# Minibinder mutants against an Emticicia LytTR family regulator

The target is a LytTR family transcriptional regulator from Emticicia.

Target sequence: MMIQEPLLQLGWRTKIDPFTILFMRADSNYTEVHLNNGNMILSATSLGRLAKRLPSCQFIRPNRSVLVNLDFLTEYQRRDKSIKLNNNEVIQVSRRRTKQVTRSINTY

Starting binder sequence: DINYSPGERRRRQAYISRLLRAALRKYLKENPGATQAEKNEFAAGEIQKLYNNIPGMDRKMVRHAIRVAGQVFKASQ

In silico complex, binder last:
């Protein structure tokens, strides 16, 4: 058995392996943490605070509300400004963030 | 997201709302000095329990539950 660090703390009793995160979505003061196995964990920690604790080379922020794990990105449509994940989730890239997102995807 | 009829979605959301309000009001009564961060942490845990234990609770119902929690906390001020 391998001890894996660092884990991401999402709440009082909830720590996860950040590499299992498919994407996260902000909703009010909460963050929906969507895992690659289809499960969802609700965190009372804001998306911005969680994002600071994750490696920026692996997680990108295509818009204000969503953080995406590049390991699970399957398609980037530059014309449509959309990202597709391996579960067929489609995420819009804000105009303001398009250049940064394109750069991050190209260097990943 | 599950394709519920509007009536079935409303009934399921009403059930979730009743359970969540009861849990949150009890928490507030027992913890009158709780900070907003502590309230939000408790609500996230309760919503997670509902999501895990109520068959057919989808993302839209989670978002509904988040709104209910906000209503309860605002009413308690």
């Amino acid at each position: 058995m391998m001890i894996q660090e660092p884990l991401l703390q999402l709440g009082w009793r909830t720590k996860i392996d950040p590499f299992t995160i498919l994407f996260m979505r902000a909703d009010s003061n909460y963050t929906e943490v969507h895992l690659n196995n289809g499960n969802m964990i609700l965190s009372a920690t804001s998306l911005g605070r969680l994002a600071k604790r994750l490696p920026s080379c692996q997680f990108i922020r295509p818009n204000r509300s969503v953080l995406v794990n590049l390991d699970f990105l399957t398609e980037y449509q530059r014309r449509d400004k959309s990202i597709k994940l391996n579960n067929n989730e489609v995420i819009q890239v804000s105009r303001r963030r398009t250049k940064q997102v394109t750069r991050s995807i190209n260097t990943y | 997201d599950i394709n519920y009829s509007p009536g079935e979605r409303r009934r399921r959301q009403a059930y979730i709302s009743r359970l969540l309000r009861a849990a949150l009001r009890k928490y507030l009564k027992e913890n009158p000095g709780a900070t907003q961060a502590e309230k939000n942490e408790f609500a996230a845990g309760e919503i997670q329990k509902l999501y895990n234990n109520i068959p057919g609770m989808d993302r839209k119902m989670v978002r509904h539950a988040i709104r209910v929690a906000g209503q309860v906390f605002k009413a308690s001020q």

All structures and binding effects described here are computed, not measured.

Mutant 1. Ile66Tyr/Val72Phe is predicted to weaken binding greatly. In the starting binder, Ile66 of helix 3 packs against target Asp27, Tyr30 and Leu42, while Val72 makes no steady contact. The mutant has no reliable pose, and the loss cannot be assigned to either new aromatic ring. The starting binder remains the working design.

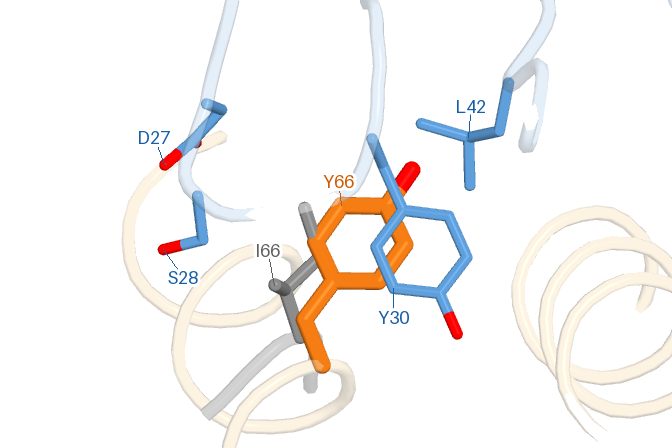
Ile66Tyr near target Asp27, Ser28, Tyr30 and Leu42, with the old side chain in gray, the new one in orange and target residues in blue. Only one of the repeated predictions is pictured each time, with dashes for its possible hydrogen bonds; the text goes by what most predictions agree on, which may be fewer bonds.

Mutant 2. Gln48Ile is computed to be unfavorable and is dropped. Gln48, in helix 2, hydrogen-bonds to the backbone of target Met40 and Leu42 and rests against Ile41. Isoleucine packs against Met40 and Ile41, and binder Arg63 gains contact with target Asp27. These contacts apparently do not make up for losing an amide that can pair with the backbone of a target strand.

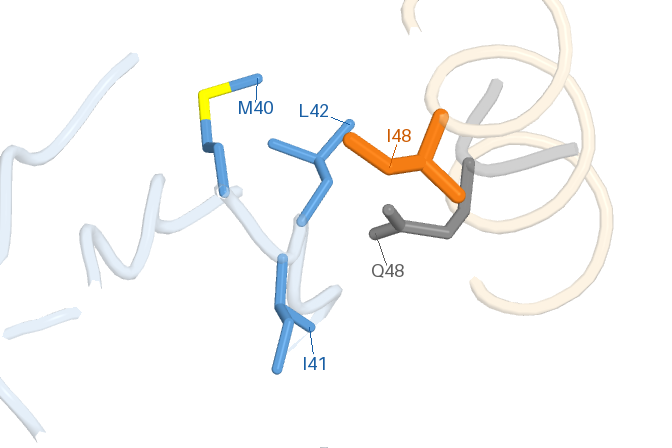
Gln48Ile beside target Met40, Ile41 and Leu42.

Mutant 3. Ser5Pro is predicted to strengthen binding and enters the working design. Neither serine nor proline at this loop position touches the target steadily, though binder Asn40 gains a hydrogen bond to target Tyr30. Proline may stiffen the loop, but the local contacts do not explain the gain.

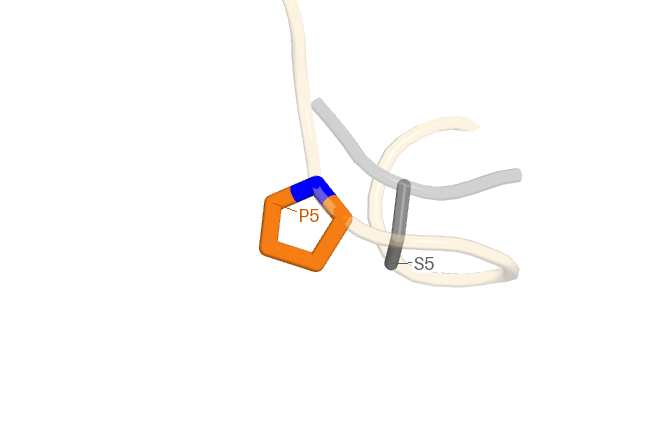
Ser5Pro, with no target residue close enough to be drawn.

Mutant 4. On its own, Ile66Tyr is computed to be strongly unfavorable. The packing of Ile66 against target Asp27, Tyr30 and Leu42 gives way to an uncertain pose. Plausibly the longer, more rigid tyrosine does not settle among the surrounding side chains as they stand. The working design keeps Ile66.

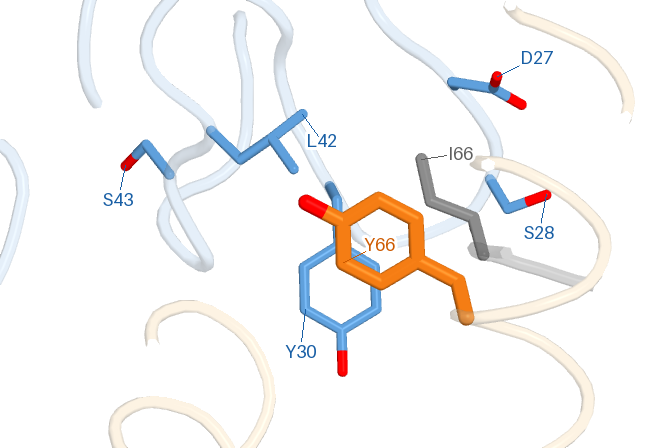
Ile66Tyr with target Asp27, Ser28, Tyr30, Leu42 and Ser43.

Mutant 5. Ile66Tyr/Gln71Arg is predicted to weaken binding sharply and is discarded. Gln71, in helix 3, has no steady target contact, and a positive charge there does not restore a dependable pose. The tyrosine is probably enough to account for the loss.

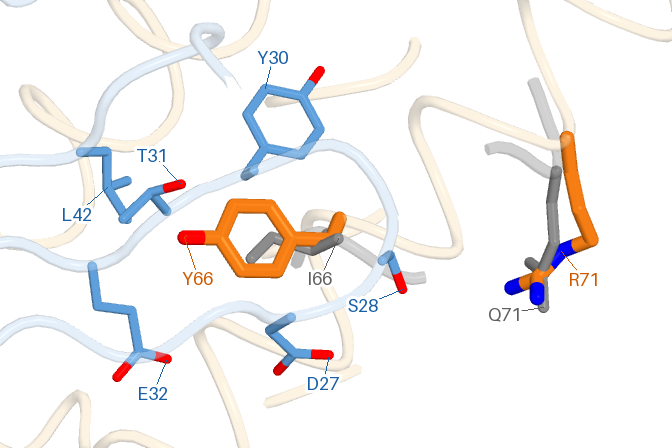
Ile66Tyr/Gln71Arg near target Asp27, Tyr30, Glu32 and Leu42.

Mutant 6. Gly7Ala/Ile66Tyr is computed to be highly unfavorable, so the working design stands. Gly7 lies in a loop with no lasting hold on the target. Alanine allows less backbone freedom, but the complex remains as uncertain as with Tyr66 alone.

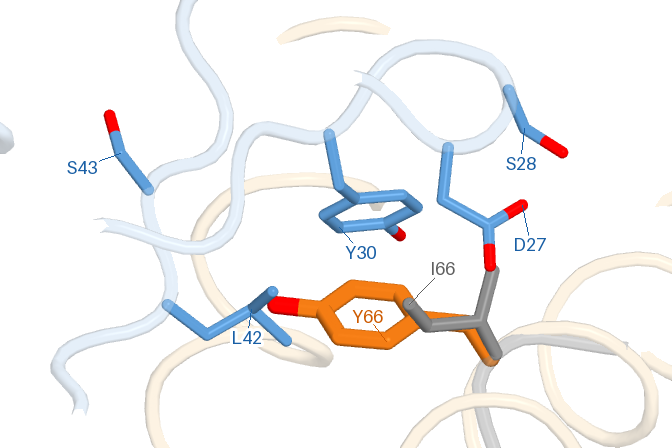
Ile66Tyr from mutant 6, overlaid on the working design's pose, with target Asp27, Tyr30 and Leu42.

Mutant 7. With Ile2Ala/Ile66Tyr, binding is predicted to weaken substantially, and neither mutation is kept. Ile2, in the binder's N-terminal loop, has no stable target partner. Trimming it does not offset the change at position 66, and no trustworthy pose emerges.

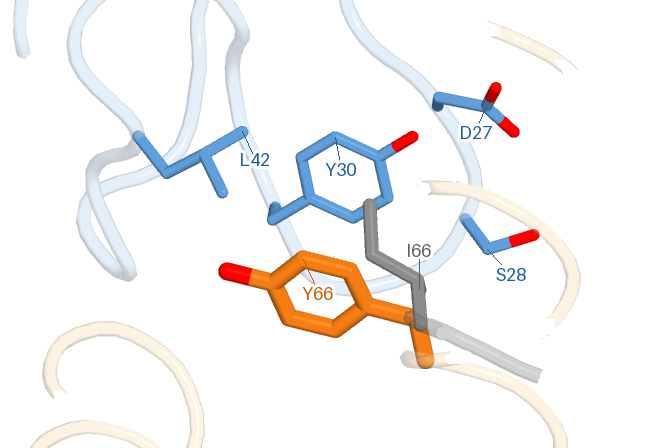
Ile66Tyr from mutant 7 beside target Asp27, Ser28, Tyr30 and Leu42.

Mutant 8. Ser17Ala/Ile66Tyr is computed to be very unfavorable and is set aside. Ser17 sits in helix 1 without a steady target contact. Alanine generally suits a helix better than serine, but any such benefit fails to give this Tyr66 binder a well-defined pose.

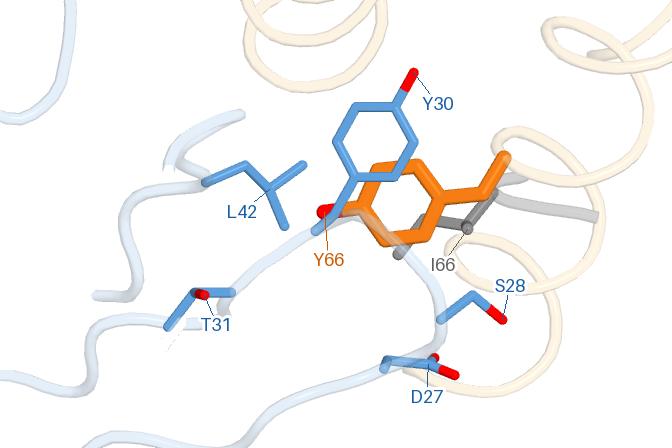
Ile66Tyr from mutant 8 among target Asp27, Tyr30, Thr31 and Leu42.

Mutant 9. Gln48Lys is predicted to weaken binding severely, so Gln48 stays. Its hydrogen bonds to the backbone of target Met40 and Leu42 are replaced by no reliable arrangement. An amide both donates and accepts hydrogen bonds, whereas lysine only donates and brings a charge to a largely nonpolar stretch. Together with mutant 2, this suggests that the amide itself matters.

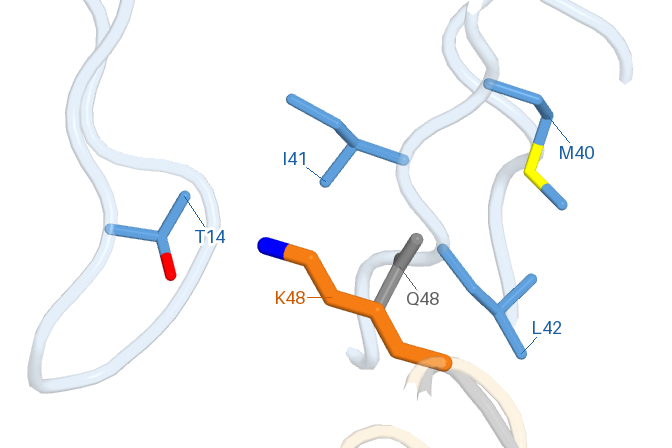
Gln48Lys, overlaid on the working design's pose, with target Thr14, Met40, Ile41 and Leu42.

Mutant 10. Ala43Leu/Tyr51Lys is computed to be strongly unfavorable and is not adopted. In helix 2, Ala43 only grazes target Tyr30, while Tyr51 lies against target Met40. The mutant's placement is uncertain. Leucine may crowd Tyr30, or lysine may cover Met40 less well than an aromatic ring does; the pair cannot distinguish these explanations.

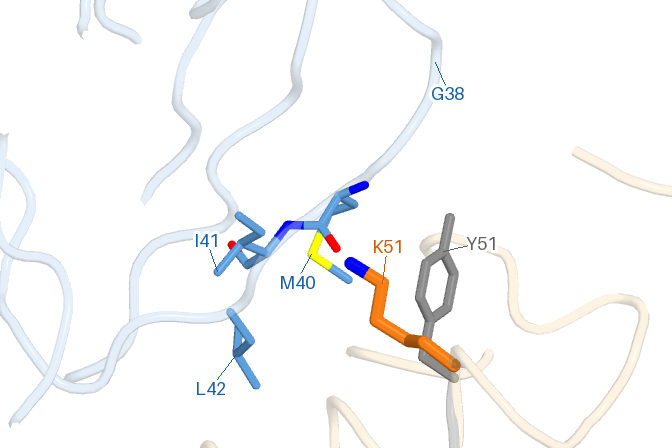
Tyr51Lys, overlaid on the working design's pose, near target Gly38, Met40, Ile41 and Leu42.

Mutant 11. For Ile47Val/Gln48Met, binding is predicted to weaken greatly, leaving the working design unchanged. Ile47 of helix 2 packs against target Leu42, and valine has less reach. Methionine cannot reproduce the hydrogen bonds from Gln48 to the target backbone. The loss of a dependable pose fits the other Gln48 replacements, although valine may contribute.

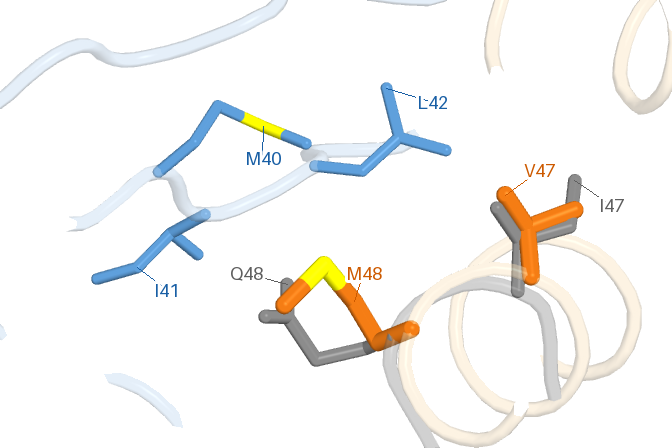
Ile47Val/Gln48Met beside target Met40, Ile41 and Leu42.

Mutant 12. Ala69Leu is computed to be unfavorable, and alanine is retained. Ala69, in helix 3, just brushes target Tyr30, whereas leucine packs against it. The added contact does not explain the decline, though the extra bulk may disturb the fit around a ring that other binder residues also use.

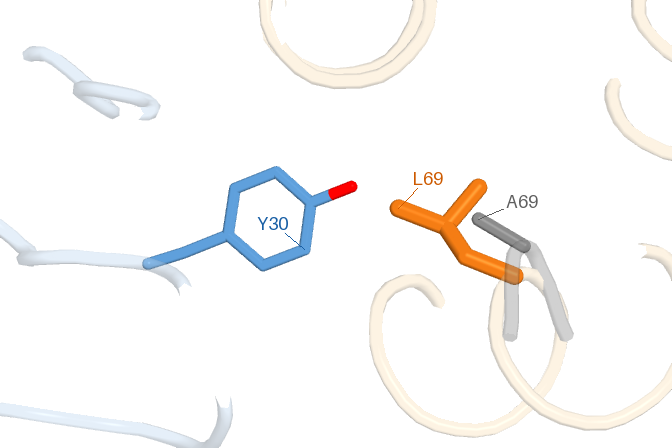
Ala69Leu next to target Tyr30.

Mutant 13. Val62Leu/Ile66Tyr is predicted to strengthen binding, and both mutations join the working design. Leu62, a turn before position 66 in helix 3, packs against target Met40 as valine did. Tyr66 keeps the isoleucine's contacts with target Asp27, Tyr30 and Leu42, extends to Ser28 and Glu32, and hydrogen-bonds to Glu32.

Nearby contacts shift as well. Binder Asn40 leaves target Tyr30 for Asn29, Ile47 picks up Tyr30, Arg59 meets Arg25, and Glu41 loses its packing against Trp12. This mutant differs from mutant 4 only by Leu62, so leucine is what makes tyrosine acceptable, perhaps by adjusting how the helix sits. Leu62 is not tested alone.

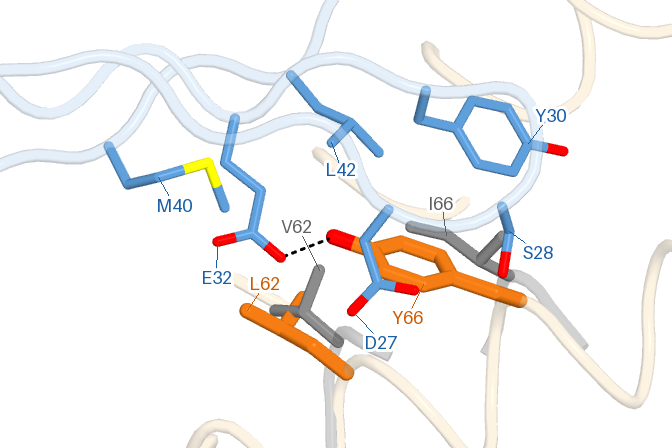
Val62Leu/Ile66Tyr with target Asp27, Ser28, Tyr30, Glu32, Met40 and Leu42.

Mutant 14. Ile47Pro/Tyr66Lys is computed to be highly unfavorable and is discarded. Ile47 now packs against target Tyr30 and Leu42, and proline is likely to distort helix 2. Lysine could in principle pair with target Asp27 or Glu32, but it lacks the broad packing face of Tyr66. Either mutation could explain why no reliable pose is found.

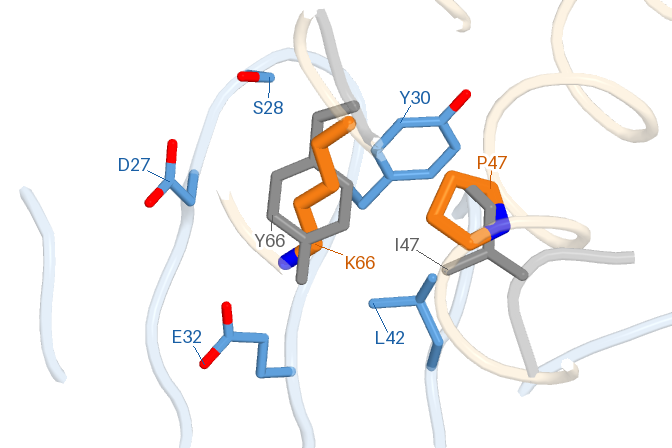
Ile47Pro/Tyr66Lys, overlaid on the working design's pose, with target Asp27, Tyr30, Glu32 and Leu42.

Mutant 15. Ala44Leu is predicted to weaken binding drastically, so the working design keeps alanine. Binder Ala44, in helix 2, nestles against target Tyr30 and Leu42, and with leucine the pose becomes uncertain. The helix probably lies too close to the target here to admit a larger side chain.

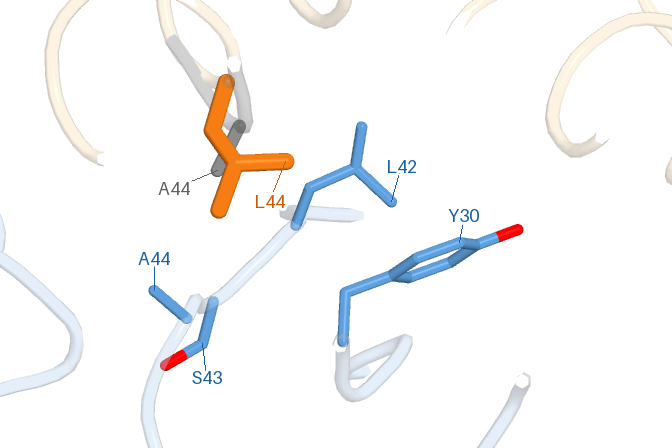
Binder Ala44Leu facing target Tyr30, Leu42, Ser43 and Ala44.

Mutant 16. Leu19Lys/Asn40Asp is computed to be favorable, and both mutations are carried forward. Position 19, in helix 1, has no steady target contact before or after. In helix 2, Asp40 keeps the asparagine's packing against target Asn29 and adds a hydrogen bond to it, as suits a carboxylate acceptor. That bond is a plausible source of the gain, but an indirect effect of Lys19 cannot be excluded.

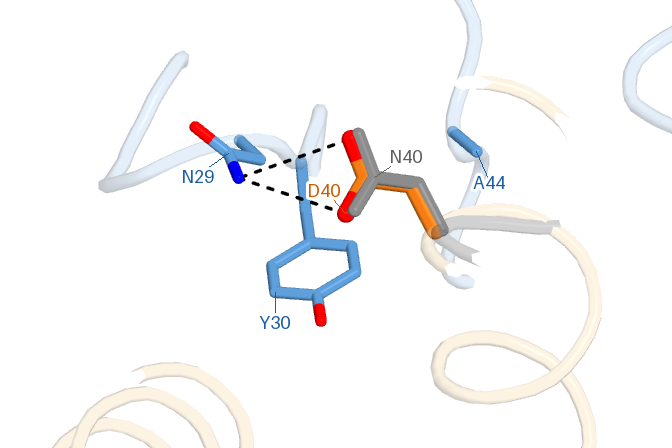
Asn40Asp near target Asn29, Tyr30 and Ala44.

The best design overall is mutant 16, which carries Ser5Pro/Leu19Lys/Asn40Asp/Val62Leu/Ile66Tyr. It has a confidently modelled interface and is predicted to bind much more strongly than the starting binder.

Final binder sequence: DINYPPGERRRRQAYISRKLRAALRKYLKENPGATQAEKDEFAAGEIQKLYNNIPGMDRKMLRHAYRVAGQVFKASQ

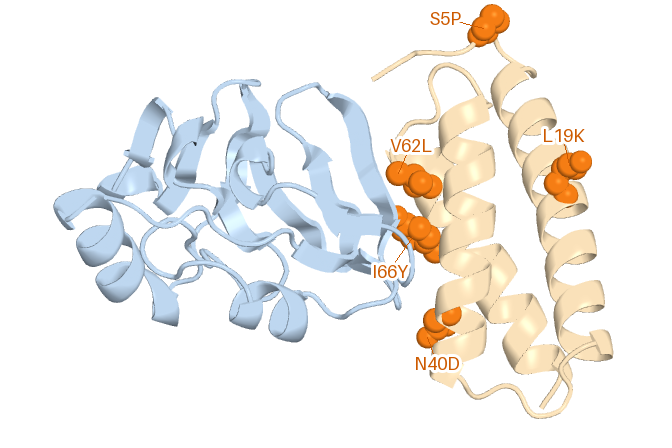
The final complex, with the target in pale blue, the binder in pale orange and the side chains that differ from the start as orange spheres.

The predictions favor a binder whose helices 2 and 3 cover target Tyr30, Met40 and Leu42 with closely fitted side chains. Binder position 44 should be small, with Ile47 beside it against Tyr30 and Leu42, and Tyr51 and Leu62 over Met40. Alanine is preferred to leucine at position 69. Tyrosine at position 66 offers both a packing surface and a hydrogen bond to target Glu32, but is favored only alongside Leu62. Away from the interface, proline is preferred to serine at position 5.

Among the polar contacts, the clearest preference is for Gln48, whose amide pairs with the backbone of target Met40 and Leu42. In the final model, Asp40 also hydrogen-bonds to target Asn29 and Glu41 to the Trp12 backbone. Arg59 and Arg63 form salt bridges with target Asp27, although Arg59 lies near the like charge of Arg25. Glu41 and these arginines are never mutated, so their value is untested.

The predictions argue against replacing Gln48 with a nonpolar or positively charged residue, adding bulk at positions 44 or 69, and using Tyr66 with Val62. Leu43, Lys51, Val47, Pro47 and Lys66 appear only in unfavorable pairs, so the case against each individually is less certain.